# A nanobody against the UPF0235 protein H0T92_17755

The target is H0T92_17755, a UPF0235 family protein from Pyrinomonadaceae, possibly represented here by a single domain.

Target sequence: MIACEERDGAIYFAVRVVPRAAQSVVIGEHDSVLRVKLAAPPVEGAANKELIRLLADVFGVPSRAVEITGGHTSKLKRVRVRGASRAALQNLAAVG

The site spans a short strand (Val25 and Val26), the loop before it (Gln23 and Ser24), a helical stretch from Glu50 to Phe59, and a second helix near the C-terminus that carries Asn91, Leu92, Ala94 and Val95. It mixes hydrophobic side chains with charges such as Arg53 and Asp57. All structures and binding effects described here are computational predictions, not measurements.

The binder is a 125-residue nanobody, numbered sequentially along its chain.

Starting sequence: QVQLQESGGGLVQAGGSLRLSCAASGRTFSAYNIGWFRQAPGKEREFVATIRWNGGSTYYTDSVKGRFTISRDNAKNTVYLQMNSLKPDDTAVYYCAALRLGIRDYTTPENYDYWGQGTQVTVSS

Predicted complex (target, then binder):
Amino acid sequence: MIACEERDGAIYFAVRVVPRAAQSVVIGEHDSVLRVKLAAPPVEGAANKELIRLLADVFGVPSRAVEITGGHTSKLKRVRVRGASRAALQNLAAVG
Amino acid sequence: QVQLQESGGGLVQAGGSLRLSCAASGRTFSAYNIGWFRQAPGKEREFVATIRWNGGSTYYTDSVKGRFTISRDNAKNTVYLQMNSLKPDDTAVYYCAALRLGIRDYTTPENYDYWGQGTQVTVSS
């Protein structure tokens, strides 16, 4: 299961990112953390922008509903997604 | 893994309708975008329709727009392709396939991880 908090219509969780991938893709869960590959160079702004795009796409929410709340310069990022649920997030764990 | 099984194919006269089903077993179906492809004899497999895992967005190749409708029931792990106003040119083996979340290009068969066995649709004039 992915470690998360759900409150006020939003879900809060950590994501470990792997940059420089050929395609952005959800990998699944490892050690209670969501893992993703990002088709972005390993520069901070590019990876963050691509993560927001990926999560917005995956959860079917607008980009403005996705916020990186911590770890902007780290491969382990904390995010908030408005309009997403704990159940939707946990379905991503089953991908891997 | 996801195992996919198509059903609902058959012989139908032009102008008729068929409903294809794509049933999944194994891992949850709800974690994949699902696409339908078709392959006529002597042709390459071509994209027909896709539906996103959350049931929101659907996309169709131009030749089937207005005639085909894709839908999904995640509780039953099933995706449907309703095929109306069928034409002889729709004759093909129809395949459902599962695309991992994040991949943008849903029209390229090589991007899909899991495939069904296919179901034959034959439209006679």

At the start, CDR1 lies against the target's Asn91 and Ala94, CDR2 meets its Asp57 and Val58, and CDR3 runs along its residues 23 to 26. Every swap is made in the binder, and each variant is built on and compared with the best design so far.

## CDR3 and CDR1 around the target's valines

With tryptophan in place of Arg100 in CDR3, the binder is far less likely to bind, by the model. The arginine rests against the target's Val25, whereas the variant cannot be placed with confidence. A rigid double ring may fit poorly where a slender, flexible chain lies.

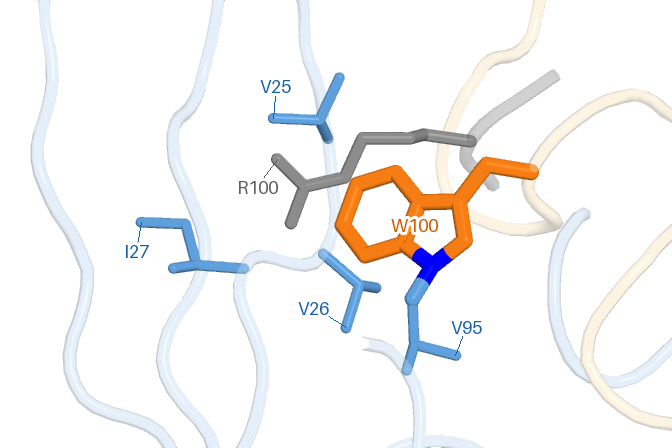
Tryptophan in place of Arg100 near the target's Val25, Val26 and Val95, with the old side chain gray, the new one orange and the target blue. The close-ups each come from a single predicted structure, whose polar contacts are dashed; only those that persist from model to model count as bonds in the text.

A CDR1 variant has isoleucine in place of Ala31, arginine in place of Tyr32 and methionine in place of Ile34. The calculation favors it, and all three swaps are carried forward. Ala31 only grazes the target's Asn91 and Val95, while the larger isoleucine packs against Asn91. Arg32 just reaches the target's Val95, and position 34 makes no lasting contact before or after.

Elsewhere, the binder's Leu101 gains the target's Val95. Its Trp53 moves onto the target's Phe59 and Gly60, giving up packing on Val58 and Ala88 and a hydrogen bond to the Val58 backbone. The interface seems to resettle, and no single swap can take the credit.

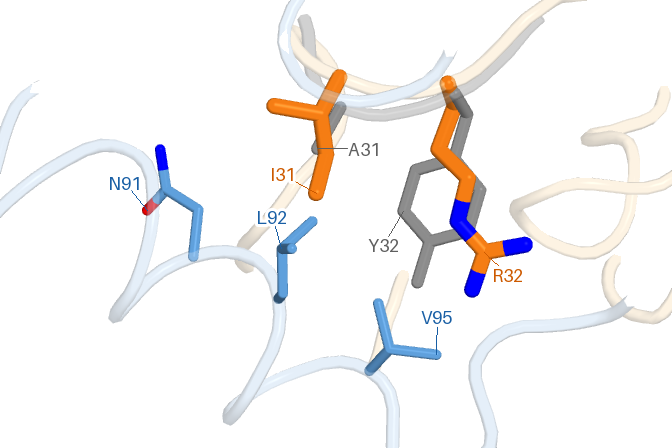
Isoleucine in place of Ala31 and arginine in place of Tyr32 near the target's Asn91, Leu92 and Val95, with the old binder laid onto the new pose.

Leucine in place of Ile31, glutamate in place of Leu101 and proline in place of Ile103 are together strongly disfavored by the calculation. No reliable pose emerges. Beforehand, Ile31 packs on the target's Asn91, Ile103 on its Gln23 and Val25, and Leu101 on its Val26 and Val95, with a backbone hydrogen bond to Val26. A charge among valines and a proline that constrains the loop are both plausible liabilities, but their effects are not separated.

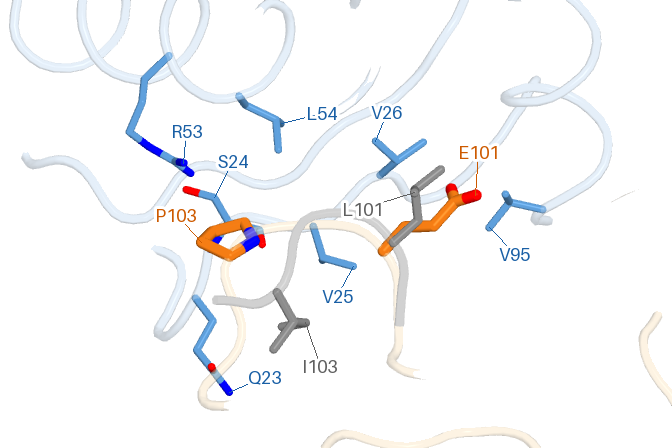
Glutamate in place of Leu101 and proline in place of Ile103, laid onto the earlier pose near the target's Gln23, Val25, Val26 and Val95.

Asparagine in place of Gly102 makes binding much less likely, by the model. The glycine sits just within reach of the target's Ser24, Arg53, Leu54 and Val58, and the variant has no dependable pose. There may be no room for a side chain, or the loop may need a bend that glycine makes easily.

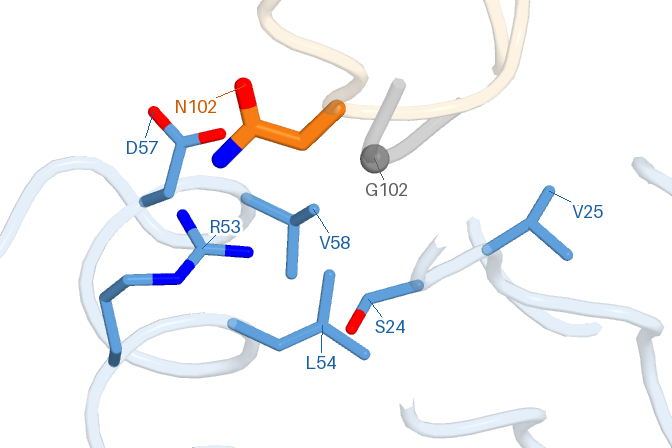
Asparagine in place of Gly102, laid onto the earlier pose among the target's Ser24, Arg53, Leu54 and Val58.

## The CDR2 turn

The calculation favors serine in place of Gly56, and this variant becomes the best design so far. Neither residue holds a contact with the target, although the binder's Ile31 now also packs on the target's Leu92. Serine might steady the turn, but the contacts offer no direct explanation.

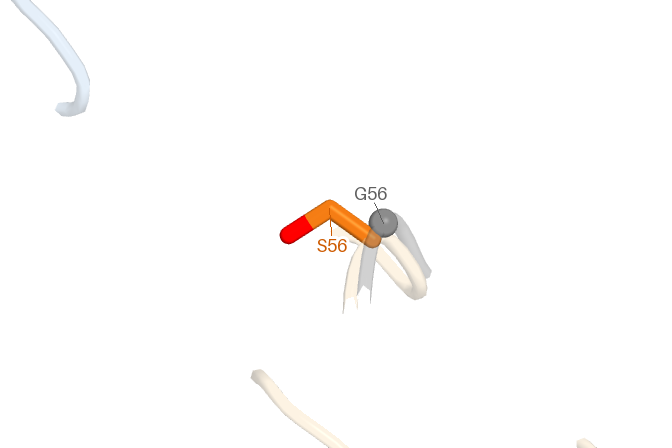
Serine in place of Gly56, with no target residue close enough to be drawn.

Another variant combines aspartate in place of Asn54, glycine in place of Ser56 and, in CDR3, aspartate in place of Thr107. By the model, it is far less likely to bind. None of the three original residues touches the target steadily, so lost side-chain contacts do not explain why the pose becomes uncertain. The variant undoes the previous swap and adds two negative charges, either of which could contribute.

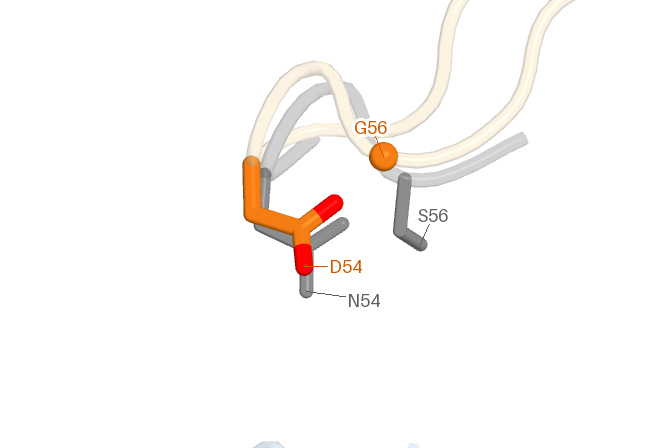
Aspartate in place of Asn54 and glycine in place of Ser56, with no target residue near enough to show.

## Beside the target's Val95

Leucine in place of Arg32 is disfavored by the calculation. The arginine brushes the target's Val95, and the leucine makes no steady contact. So faint a contact explains little, though a long polar chain may suit this fringe position better than a hydrophobic one.

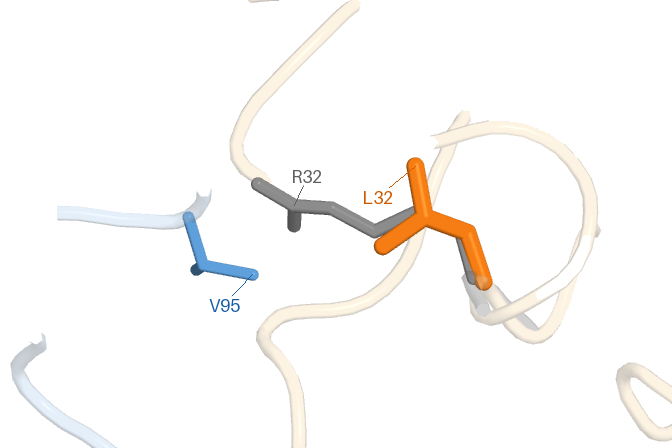
Leucine in place of Arg32 near the target's Val95.

With valine in place of Leu101, tryptophan in place of Ile103 and asparagine in place of Asp105, the binder is less likely to bind, by the model. Val101 keeps the backbone bond to the target's Val26 and packs on Val26 and Val95, but lacks the leucine's contacts with Val58 and Leu92. Trp103 covers the target's Gln23 and Val25 as isoleucine does, and position 105 still only skims Gln23.

The binder's Gln1 gains packing on the target's Val95, and its Trp53 gains a hydrogen bond to the Asp57 backbone. Its Asn111, however, loses a hydrogen bond to the target's Gln23. This variant alone cannot show which swap is responsible.

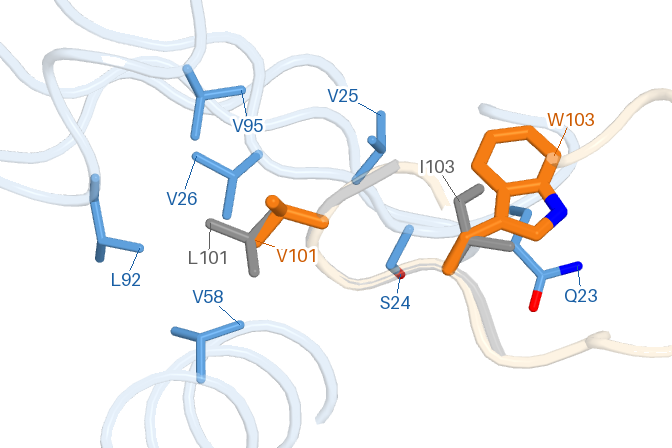
Valine in place of Leu101 and tryptophan in place of Ile103 near the target's Gln23, Val25, Val26, Val58 and Val95.

## The Asp57 and Gln23 edges of the site

The calculation strongly disfavors valine in place of Trp53 in CDR2. The tryptophan lies over the target's Phe59 and Gly60, whereas valine makes only glancing contact with Asp57, Val58 and Gly60. The binder's Arg52 also loses its hydrogen bond to the Asp57 backbone. Two polar links appear, a backbone hydrogen bond from the binder's Gly102 to the target's Arg53 and a salt bridge from its Arg104 to the target's Glu50. They apparently cannot replace a broad ring covering the end of the helix.

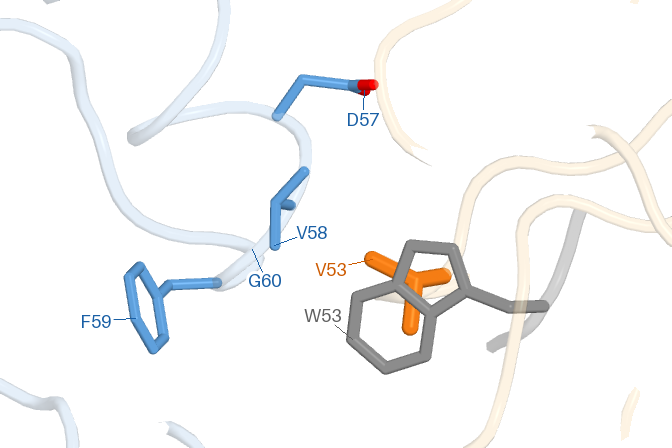
Valine in place of Trp53 beside the target's Asp57, Val58, Phe59 and Gly60.

Tryptophan in place of Asp105 leaves the binder much less likely to bind, by the model. The aspartate is only marginally in touch with the target's Gln23, yet the variant yields no trustworthy pose. The bulky ring may crowd this edge or disturb the shape of CDR3.

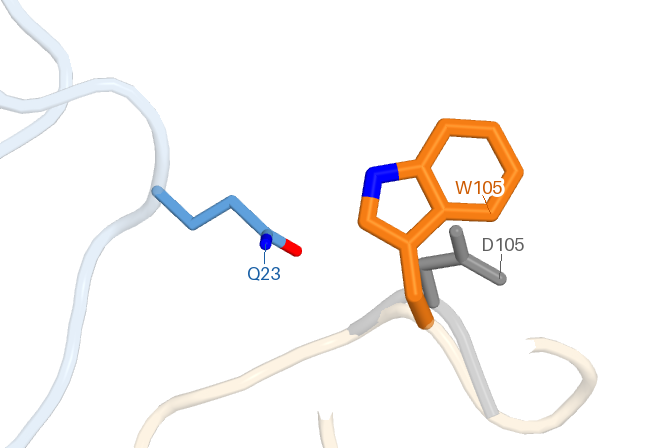
Tryptophan in place of Asp105, laid onto the earlier pose near the target's Gln23.

Lysine in place of Arg52 is heavily disfavored by the calculation. Both residues form a salt bridge with the target's Asp57, but only arginine also hydrogen-bonds to its backbone. Three packing contacts go too: the binder's Thr28, Ile31 and Leu101 leave the target's Ala94, Leu92 and Val58, respectively. Arginine's forked tip probably fixes the binder's orientation in a way that charge alone does not.

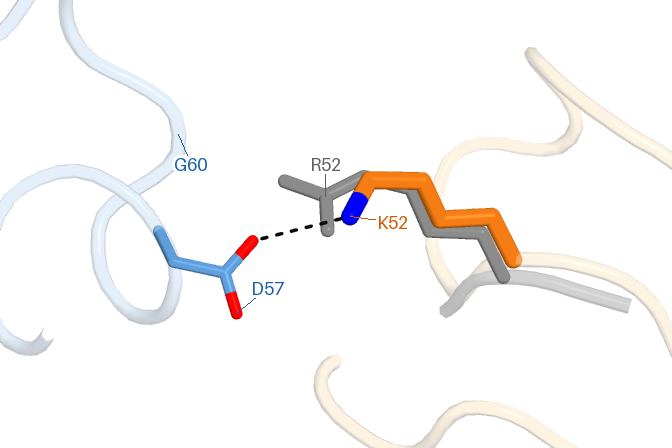
Lysine in place of Arg52 near the target's Asp57 and Gly60.

For glutamine in place of Asn111 in CDR3, the model finds binding far less likely. The asparagine hydrogen-bonds to the target's Gln23, and the variant settles into no clear pose. The amide is retained but sits one carbon farther out, which suggests that exact reach matters.

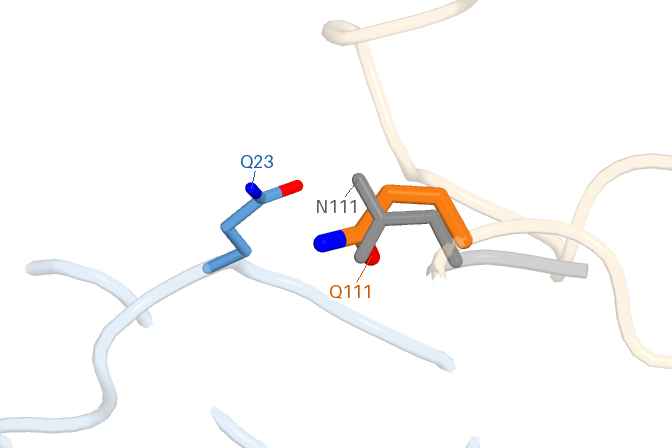
Glutamine in place of Asn111 near the target's Gln23.

## The C-terminal helix and the strand

Isoleucine in place of Ser30, isoleucine in place of Met34 and valine in place of Leu101 form a variant that the calculation strongly disfavors. Ser30 and Met34 have no regular contact with the target, while Leu101 bonds to the backbone of its Val26 and packs on Val26, Val58, Leu92 and Val95. With no convincing pose for the variant, the contacts cannot identify the cause.

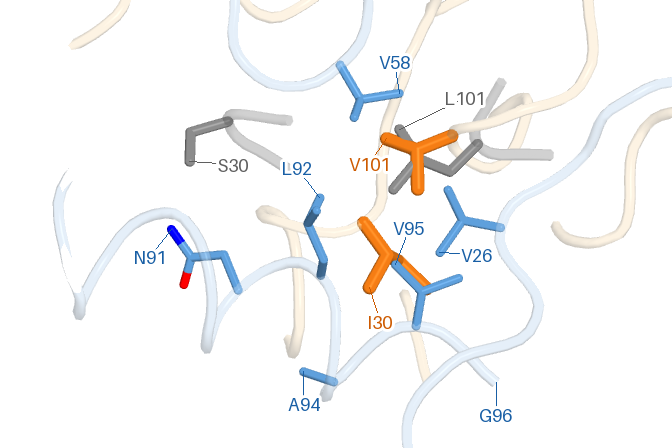
Isoleucine in place of Ser30 and valine in place of Leu101, laid onto the earlier pose near the target's Val26, Val58, Asn91 and Val95.

Valine in place of Leu101, on its own, is far more likely to bind, by the model, and is carried forward. It keeps the backbone bond to the target's Val26 and the packing on Val26, Val58 and Val95, dropping only Leu92. No added contact accounts for the gain. Valine's compact, branched shape prefers an extended backbone and may suit pairing with the target's strand. The two earlier variants containing it probably suffer from their other swaps, alone or in combination with it.

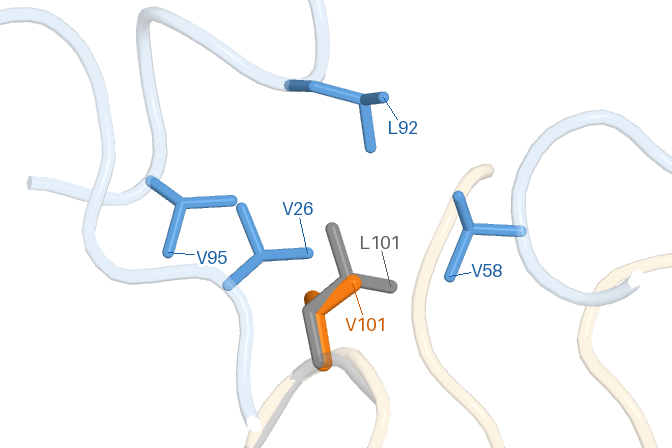
Valine in place of Leu101 among the target's Val26, Val58, Leu92 and Val95.

The calculation disfavors tyrosine in place of Ile31. Isoleucine packs on the target's Asn91 and Leu92, but tyrosine retains only Asn91, and the binder's Thr28 loses the target's Val95. The ring may be too large to let CDR1 sit close to the helix.

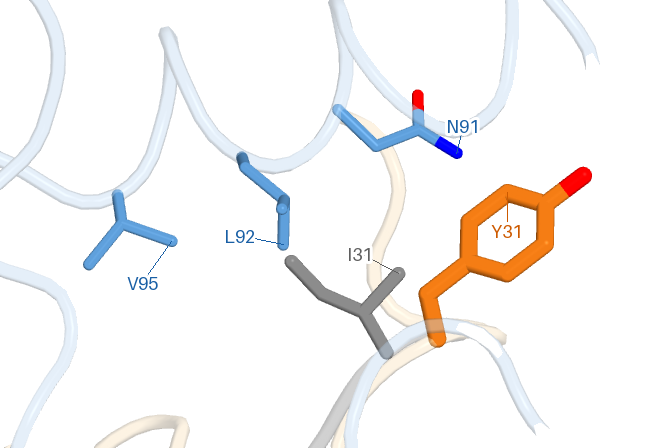
Tyrosine in place of Ile31 beside the target's Asn91, Leu92 and Val95.

With glutamine in place of Arg100, binding is much less likely, by the model. The arginine's packing on the target's Val25 disappears, and glutamine finds no stable contact instead. Taken with the tryptophan variant, this suggests a need for arginine's long, flexible chain, its charge, or both.

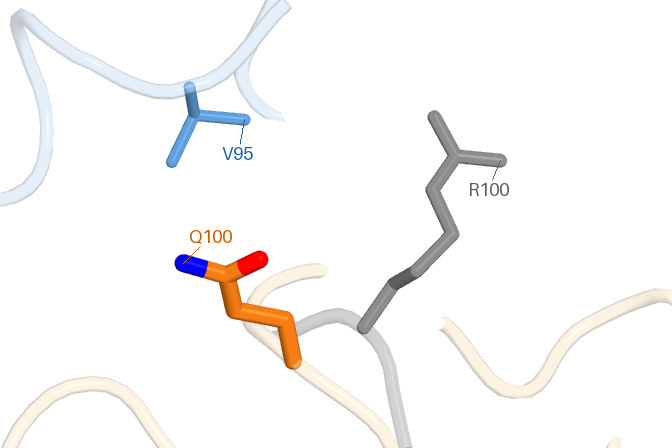
Glutamine in place of Arg100 near the target's Val95, with the old binder laid onto the new pose.

Isoleucine in place of Arg100, leucine in place of Arg104 and threonine in place of Asn111 are jointly disfavored by a wide margin in the calculation. The variant cannot be positioned reliably. In the best design so far, these residues pack on the target's Val25, pack on its Arg53 and hydrogen-bond to its Gln23, respectively. Removing Arg104 takes away a positive charge close to Arg53, but any benefit is hidden, since the other two swaps hit positions already shown to be sensitive.

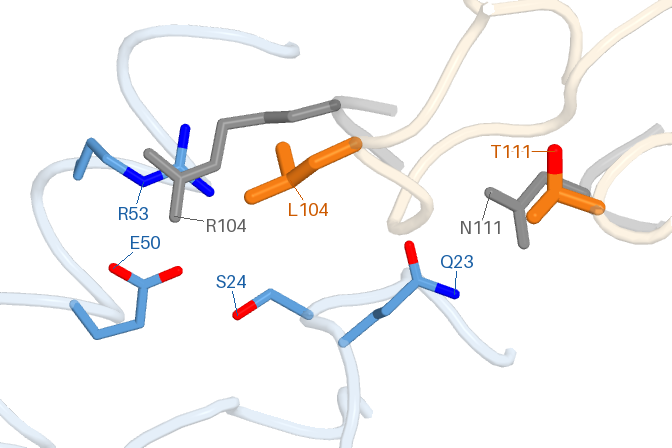
Leucine in place of Arg104 and threonine in place of Asn111, laid onto the earlier pose near the target's Gln23, Glu50 and Arg53.

## The complete interface

The best design overall differs from the start at Ile31, Arg32, Met34, Ser56 and Val101. By the model, it is far more likely to bind than the starting nanobody, and its interface is predicted with confidence.

Final sequence: QVQLQESGGGLVQAGGSLRLSCAASGRTFSIRNMGWFRQAPGKEREFVATIRWNGSSTYYTDSVKGRFTISRDNAKNTVYLQMNSLKPDDTAVYYCAALRVGIRDYTTPENYDYWGQGTQVTVSS

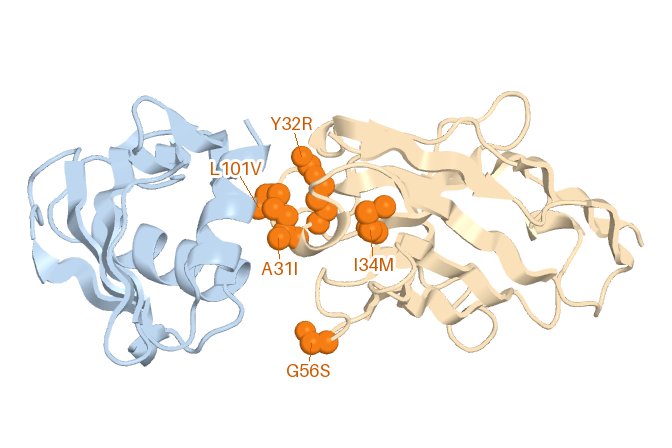
The whole final complex, with the target pale blue, the binder pale orange and the side chains that differ from the start as orange spheres.

## What the target asks of a binder

At the center, the predictions favor a compact hydrophobic residue at binder position 101. Valine there pairs with the backbone of the target's Val26 and packs on Val26, Val58 and Val95. Around it in CDR3, they favor glycine at 102, arginine at 100 against the target's Val25, and asparagine at 111 for the hydrogen bond to its Gln23. Ile103 also covers those two target residues, though it is never varied alone.

At the end of the target's central helix, the predictions favor the binder's Arg52, which holds both the side chain and backbone of Asp57, and the broad ring of its Trp53 over Val58, Phe59 and Gly60. Against the target's Asn91 and Leu92, isoleucine at 31 is preferred to tyrosine. Arg32 and Ser56 are favored despite making little or no contact.

The swaps to avoid, on these predictions, are bulky rings at 31, 100 and 105, a larger residue at 102, a small side chain at 53 and leucine at 32. Even chemically similar replacements, lysine at 52 and glutamine at 111, are strongly disfavored, so shape and reach appear to matter as much as charge or polarity.